# Varying a nanobody against a Streptomyces DUF6415 protein

The target is a DUF6415 family natural product biosynthesis protein from Streptomyces syringium.

Target sequence: MYDDLEAVLGEHADPDRADVEVLTKRFREYLAQLVAISGQCHFRHRGEAATAAGRAHIALGDVTPADFGLARSYLRRLALNTLGLLDVLDEDGG

Starting nanobody, numbered sequentially along the chain: QVQLQESGGGLVQAGGSLRLSCAASGSTSGIPSMGWYRQAPGKQREFVAISGEGWTYYAGSVKGRFTISRDNAKNTVYLQMNSLEPEDTAVYYCNVLASVDSYWGQGTQVTVSA

In silico complex, binder last:
């Protein structure tokens, strides 16, 4: 997961079309698992946790774009939501 | 494969209330979150409310007026809509996230008259 985050969000990240396809599938899986885990955790900051989980649900509900540029933007959004939910779970569910 | 059945839509006067229901059936093991979206004529579909286990998330325009709830035993999500306004008029869609797949209902019309 953390290597995949670097591949998408790293300063020198430049995933090609094949990488975008593979990484999108991986991040959708990561994000779905984190949403499920969020229901099993105690949150001290429930508002932040609810916001992160809700945004993850919304991102997973969107259709993966066929256009390469839009697909790269969608992958970045999935990765950012994954990182955001990880941060909340680490702080509160820790 | 998840099937969704929505109910509870209708015509109501401004200031009134409605309760929407959406029951999920089929391969419903491990549904982490369920929610409601809406689409008014000529507008993009927007999220309304999402419920996971132990958390809820609302659009700012409905917060304080709408309440989402779940009955996990029945795999059913509810939307209690109070203090309805004409701008709440839309087709309301149930949405379920099951693993990586997203499932949508056919929609139920809510019409709020002045």
């Amino acid at each position: 997961m953390y290597d995949d985050l670097e591949a998408v969000l790293g300063e020198h990240a430049d995933p090609d079309r094949a990488d975008v396809e593979v990484l999108t599938k991986r991040f959708r899986e990561y994000l779905a698992q984190l949403v499920a885990i969020s229901g099993q955790c105690h949150f001290r900051h429930r508002g932040e946790a609810a916001t992160a989980a809700g945004r993850a649900h919304i991102a997973l509900g969107d259709v993966t774009p066929a256009d390469f540029g839009l697909a790269r933007s969608y992958l970045r959004r999935l990765a950012l939501n994954t990182l955001g939910l990880l941060d909340v779970l680490d702080e509160d569910g820790g | 494969q998840v099937q969704l059945q929505e109910s509870g839509g209708g015509l109501v006067q401004a200031g009134g209330s409605l309760r929407l229901s959406c029951a999920a059936s089929g391969s419903t093991s491990g549904i982490p979150s369920m929610g409601w979206y809406r689409q008014a004529p000529g507008k993009q579909r927007e999220f309304v409310a999402i419920s996971g286990e132990g958390w809820t998330y609302y659009a700012g325009s409905v917060k304080g007026r709408f309440t989402i709830s779940r009955d996990n035993a029945k795999n059913t999500v509810y939307l209690q809509m109070n203090s309805l306004e004409p701008e709440d008029t839309a087709v309301y869609y149930c949405n379920v996230l099951a693993s990586v797949d997203s499932y949508w209902g056919q929609g139920t019309q809510v019409t709020v008259s002045a």

Every structure and outcome here is computed, not measured.

## 1. T56W

Variant T56W is predicted to lower affinity sharply. The binder's T56, in CDR2, only grazes target A50, and with tryptophan there is no reliable pose. That faint contact does little to explain so large a loss.

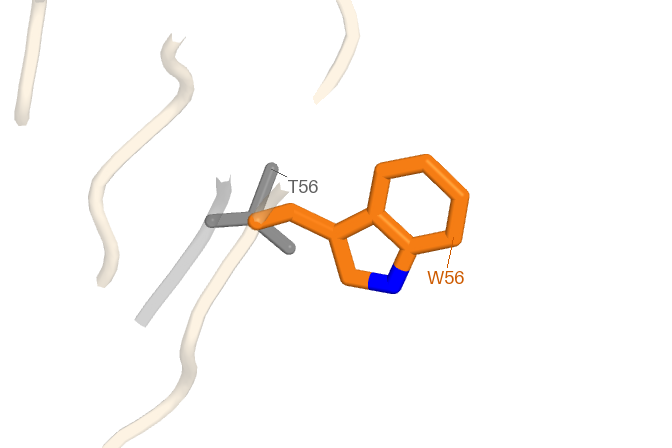
T56W, with the old side chain in gray and the new in orange; target residues, blue in these close-ups, are too distant to appear. These views use one predicted model apiece and draw its polar contacts as dashes; the discussion ignores those that don't recur across predictions.

## 2. S33A

Relative to the best design so far, S33A is predicted to bind far worse. The binder's S33, in CDR1, packs against target H57 and hydrogen-bonds to it. Alanine removes just the hydroxyl, yet no convincing pose remains, suggesting that the bond matters.

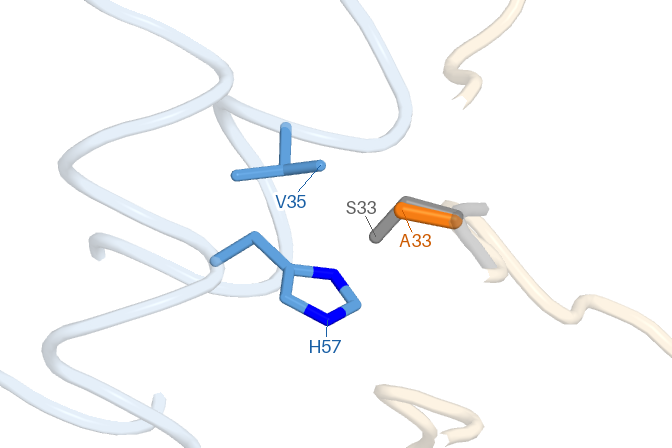
S33A laid onto the earlier pose, with target V35 and H57.

## 3. S33F

After S33F, the predicted affinity is much lower, and the placement of the binder is uncertain. Phenylalanine cannot reproduce serine's hydrogen bond to target H57, and its ring may also crowd the site.

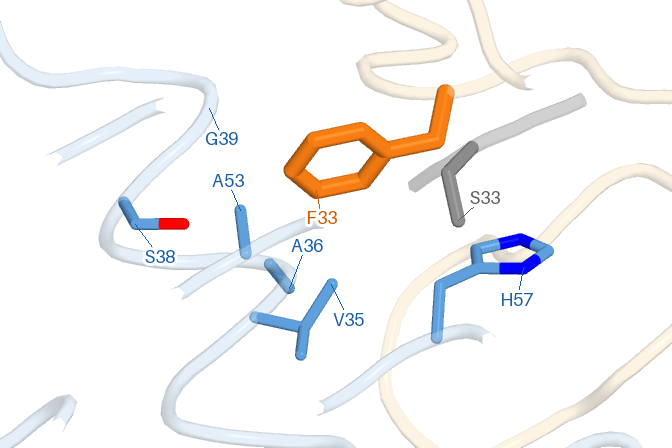
S33F with target V35, A36, S38, G39, A53 and H57.

## 4. P32E

The short version for P32E: much weaker predicted binding. The binder's P32, in CDR1, rests on target V35 and A36, while the glutamate variant has no dependable pose. A charge is probably a poor match for this nonpolar patch.

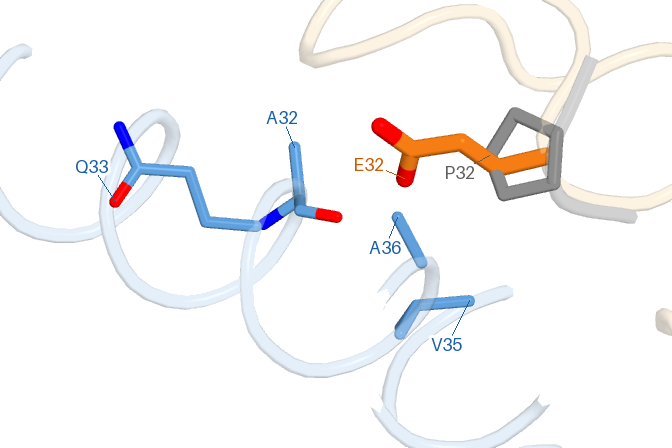
P32E laid onto the earlier pose, with target A32, Q33, V35 and A36.

## 5. S99T

For S99T, the computed call is far worse. The binder's S99, in CDR3, just brushes target A32. Threonine adds only a methyl group, yet the complex can no longer be modelled with confidence. The contacts do not explain why.

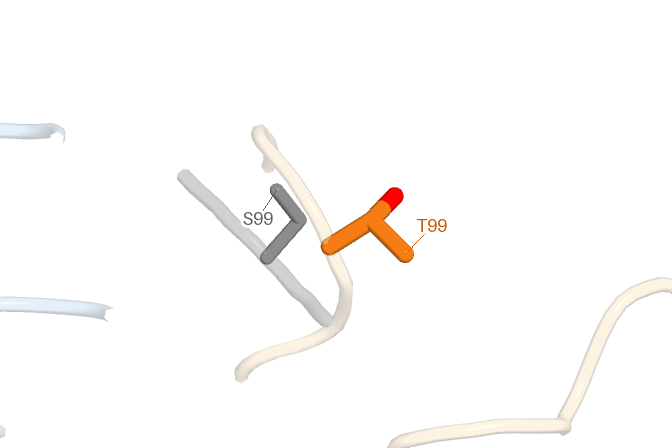
S99T laid onto the earlier pose, with no target residue near enough to draw.

## 6. Y57L

Variant Y57L is modelled as strongly affinity-lowering. The binder's Y57, in CDR2, lies across target A50, T51, G54 and R55. Leucine yields no reliable pose, perhaps because a branched side chain cannot cover this helical surface as a flat ring does.

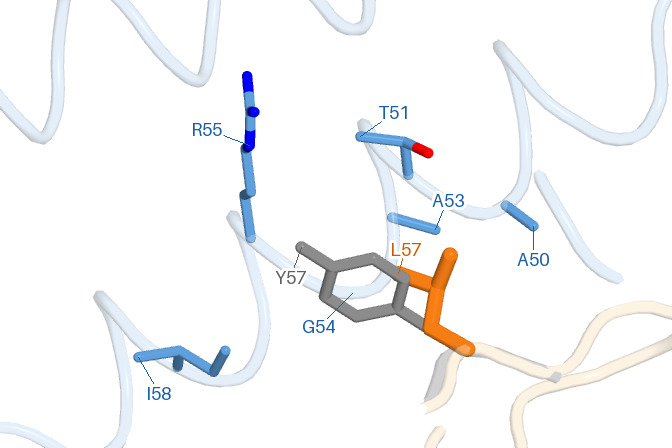
Y57L laid onto the earlier pose, with target A50, T51, A53, G54, R55 and I58.

## 7. P32I

Compared with the best design so far, P32I is expected to bind better. Isoleucine keeps proline's contacts with target V35 and A36 and also reaches target A32. Fuller coverage of the nonpolar patch plausibly accounts for the gain, and P32I is carried forward.

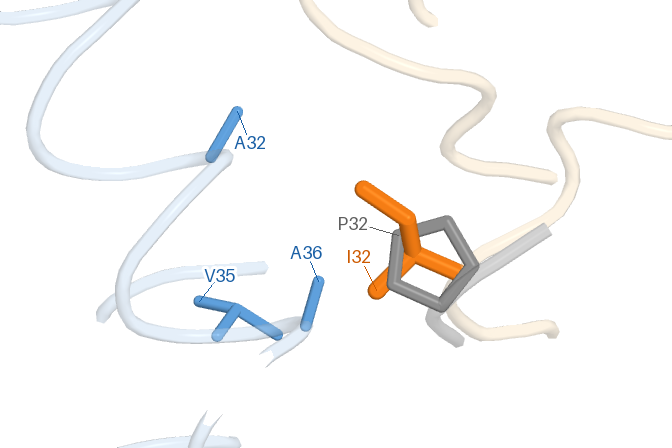
P32I with target A32, V35 and A36.

## 8. Y57F

After Y57F, the predicted affinity is about the same, though the pose shifts. Tyrosine now sits on target T51 and G54, whereas phenylalanine meets target S38, G39, R46, A49, A50 and A53.

The binder's Y37 picks up target G54, H57 and I58, while its I32, S33 and F47 lose their packing on target V35, H57 and I58, respectively. These changes seem to balance out, and tyrosine stays.

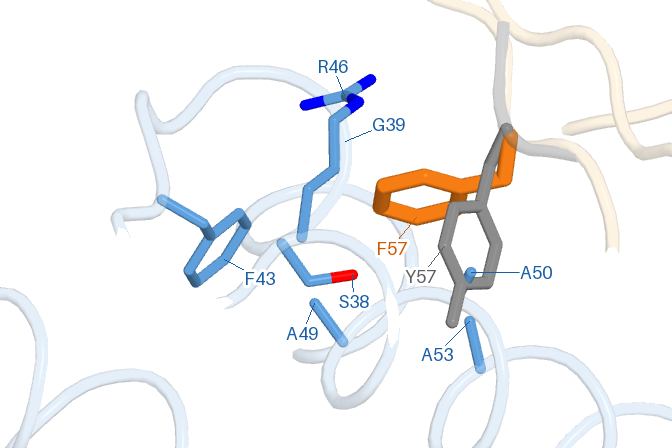
Y57F, the old binder laid onto the new pose, with target S38, G39, F43, R46, A49, A50 and A53.

## 9. W55E

In short, W55E brings far weaker predicted binding. The binder's W55, in CDR2, covers target A50, A53 and G54, small residues that leave room for a broad ring. Glutamate gives no trustworthy pose, probably because it replaces that nonpolar surface with a charge.

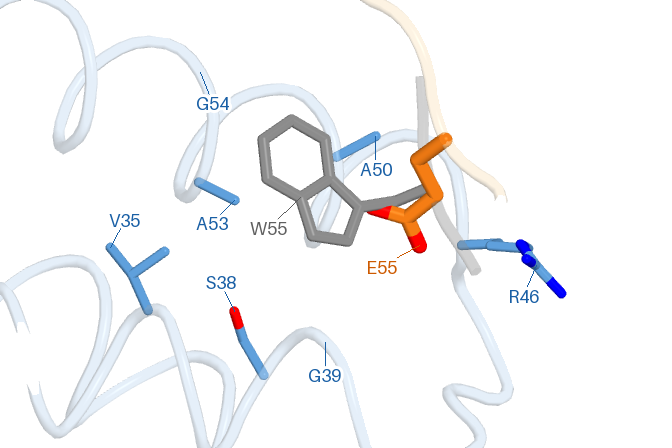
W55E with target V35, S38, G39, R46, A50, A53 and G54.

## 10. I50V

The predicted call on I50V is better binding. The binder's I50, in CDR2, touches target G54, H57 and I58, but valine keeps only H57. The binder's L97 also loses its contact with target H57. Lost contacts do not explain a gain, although a smaller side chain might ease crowding. I50V joins P32I in the best design so far.

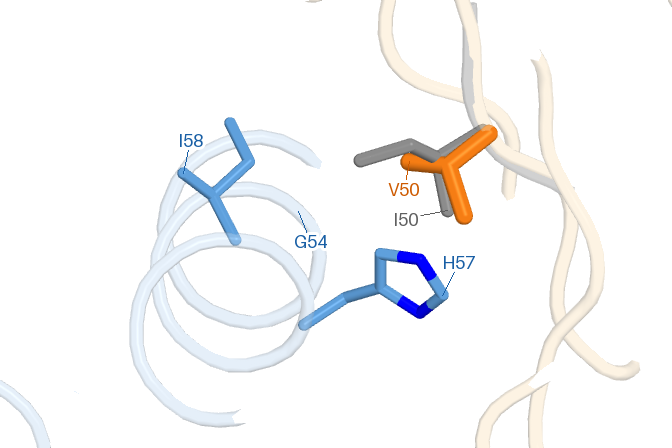
I50V with target G54, H57 and I58.

## 11. Y57G

Variant Y57G is computed to cut affinity severely. Glycine removes the ring that lies on target A50, T51 and G54 in the current design, and no credible pose remains. As with leucine, the missing aromatic surface is the likely cause.

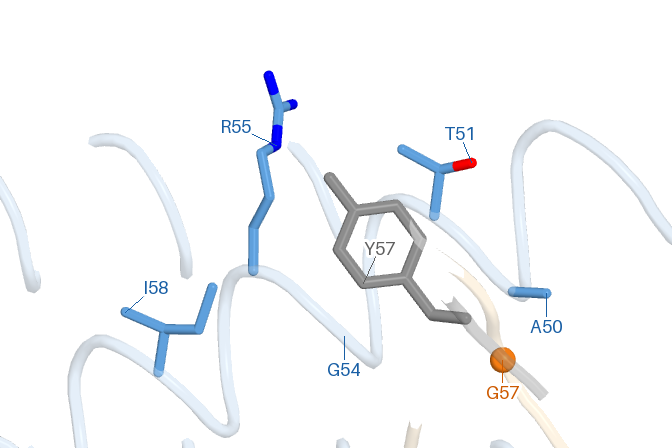
Y57G with target A50, T51, G54, R55 and I58.

## 12. S33E

Against the best design so far, S33E is predicted to bind worse. Serine's contacts with target H57 disappear as the binder adopts a different pose. There, glutamate packs on and hydrogen-bonds to target S73 and forms a salt bridge with target R76. These attractive-looking interactions apparently do not make up for the original arrangement.

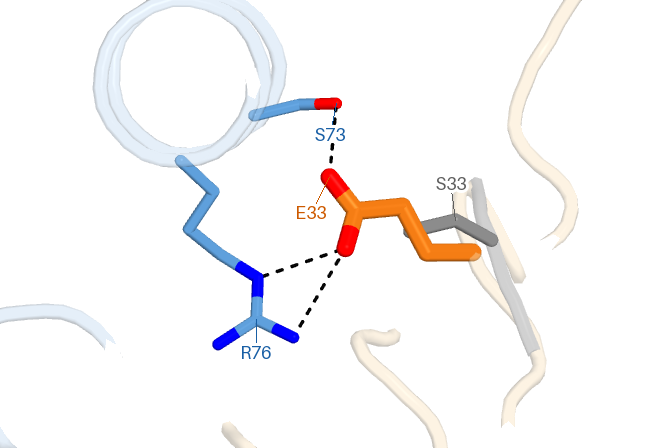
S33E, the old binder laid onto the new pose, with target S73 and R76.

## 13. I32L

After I32L, the modelled affinity is essentially unchanged. Leucine covers the same target residues as isoleucine, A32, V35 and A36, and the binder's L97 regains target H57. The patch seems to accept either branching pattern. Isoleucine is retained.

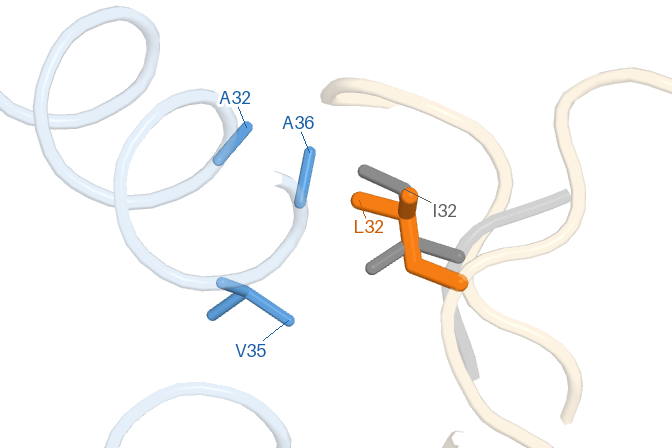
I32L with target A32, V35 and A36.

## 14. I32P

The short version for I32P: weaker predicted binding. Restoring proline keeps target V35 and A36 but gives up target A32, and a new contact between the binder's L97 and target V35 does not compensate. This supports the idea that reaching all three residues helps.

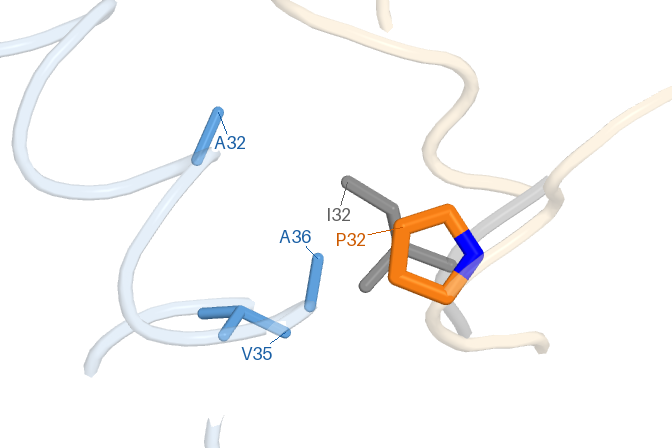
I32P with target A32, V35 and A36.

## 15. Y57V

For Y57V, the computed call is far worse. Tyrosine spans target A50, T51 and G54, while valine reaches only A50. Of the replacements tried here, only phenylalanine holds up, which points to a need for an aromatic ring.

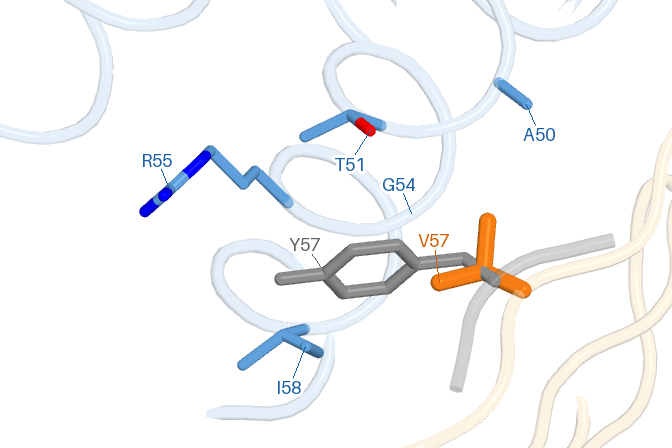
Y57V with target A50, T51, G54, R55 and I58.

## 16. V100S

Variant V100S is predicted to enhance affinity. The binder's V100, in CDR3, packs against target E29 and makes a backbone hydrogen bond to target R28. Serine keeps both interactions and adds packing against R28. A small polar side chain may suit these charged neighbors better than a hydrophobic one. V100S is carried forward.

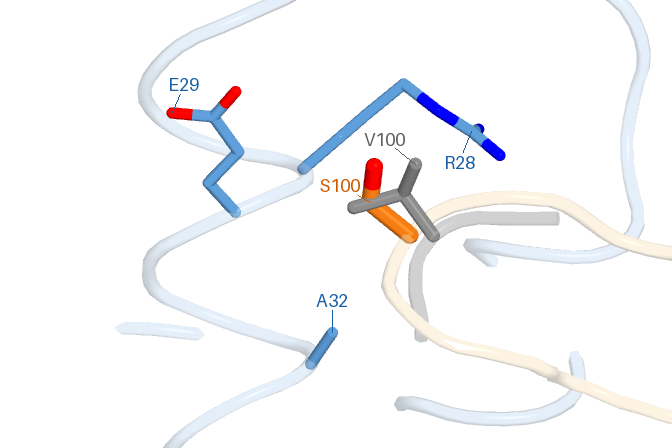
V100S with target R28, E29 and A32.

## 17. E53K

Relative to the best design so far, E53K is expected to bind about the same. At this CDR2 position, glutamate and lysine both only skim target G39, which may be why reversing the charge matters so little. Glutamate stays.

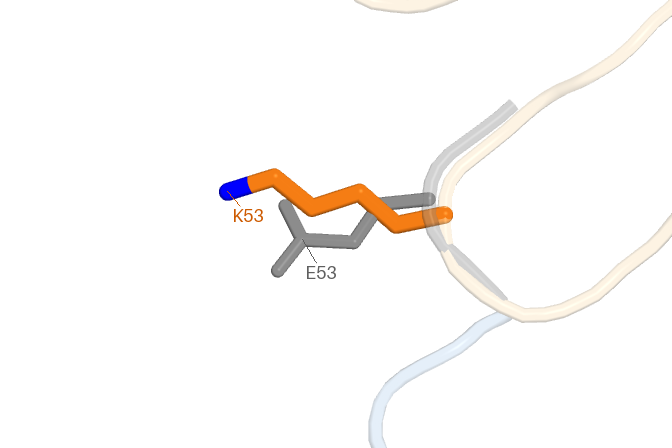
E53K, with no target residue near enough to draw.

## What this target wants from a binder

The best design overall combines P32I, I50V and V100S. It has a confidently modelled interface and is predicted to bind far better than the starting nanobody.

Final sequence: QVQLQESGGGLVQAGGSLRLSCAASGSTSGIISMGWYRQAPGKQREFVAVSGEGWTYYAGSVKGRFTISRDNAKNTVYLQMNSLEPEDTAVYYCNVLASSDSYWGQGTQVTVSA

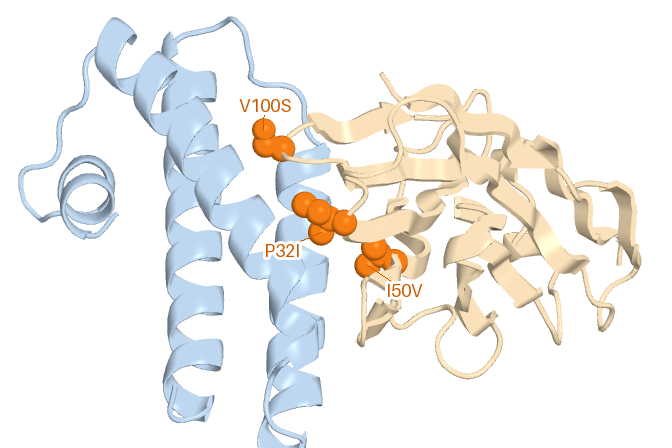
The final complex, with the target in pale blue, the binder in pale orange and the side chains that differ from the start as orange spheres.

The predictions favor nonpolar coverage of the target's helices. Binder position 32 does best with isoleucine or leucine against target A32, V35 and A36. In CDR2, keep W55 over target V35, S38, A50, A53 and G54, and an aromatic ring at binder position 57, where tyrosine lies on target T51 and G54.

Around target H57, the predictions favor small side chains: serine at binder position 33 for its hydrogen bond, and valine over isoleucine at position 50. Serine is also preferred to valine at binder position 100, beside target R28 and E29. The binder's N95 hydrogen-bonds to target H57, and its F47, L97, S102 and W104 pack along target I58, L60 and G61, but none of these five was varied.

The predictions argue against glutamate at binder positions 32 and 55, replacing S33, and losing the ring at position 57. A light contact is no guarantee that a position is free to change, either: E53K is tolerated, but T56W and S99T both sharply reduce predicted binding.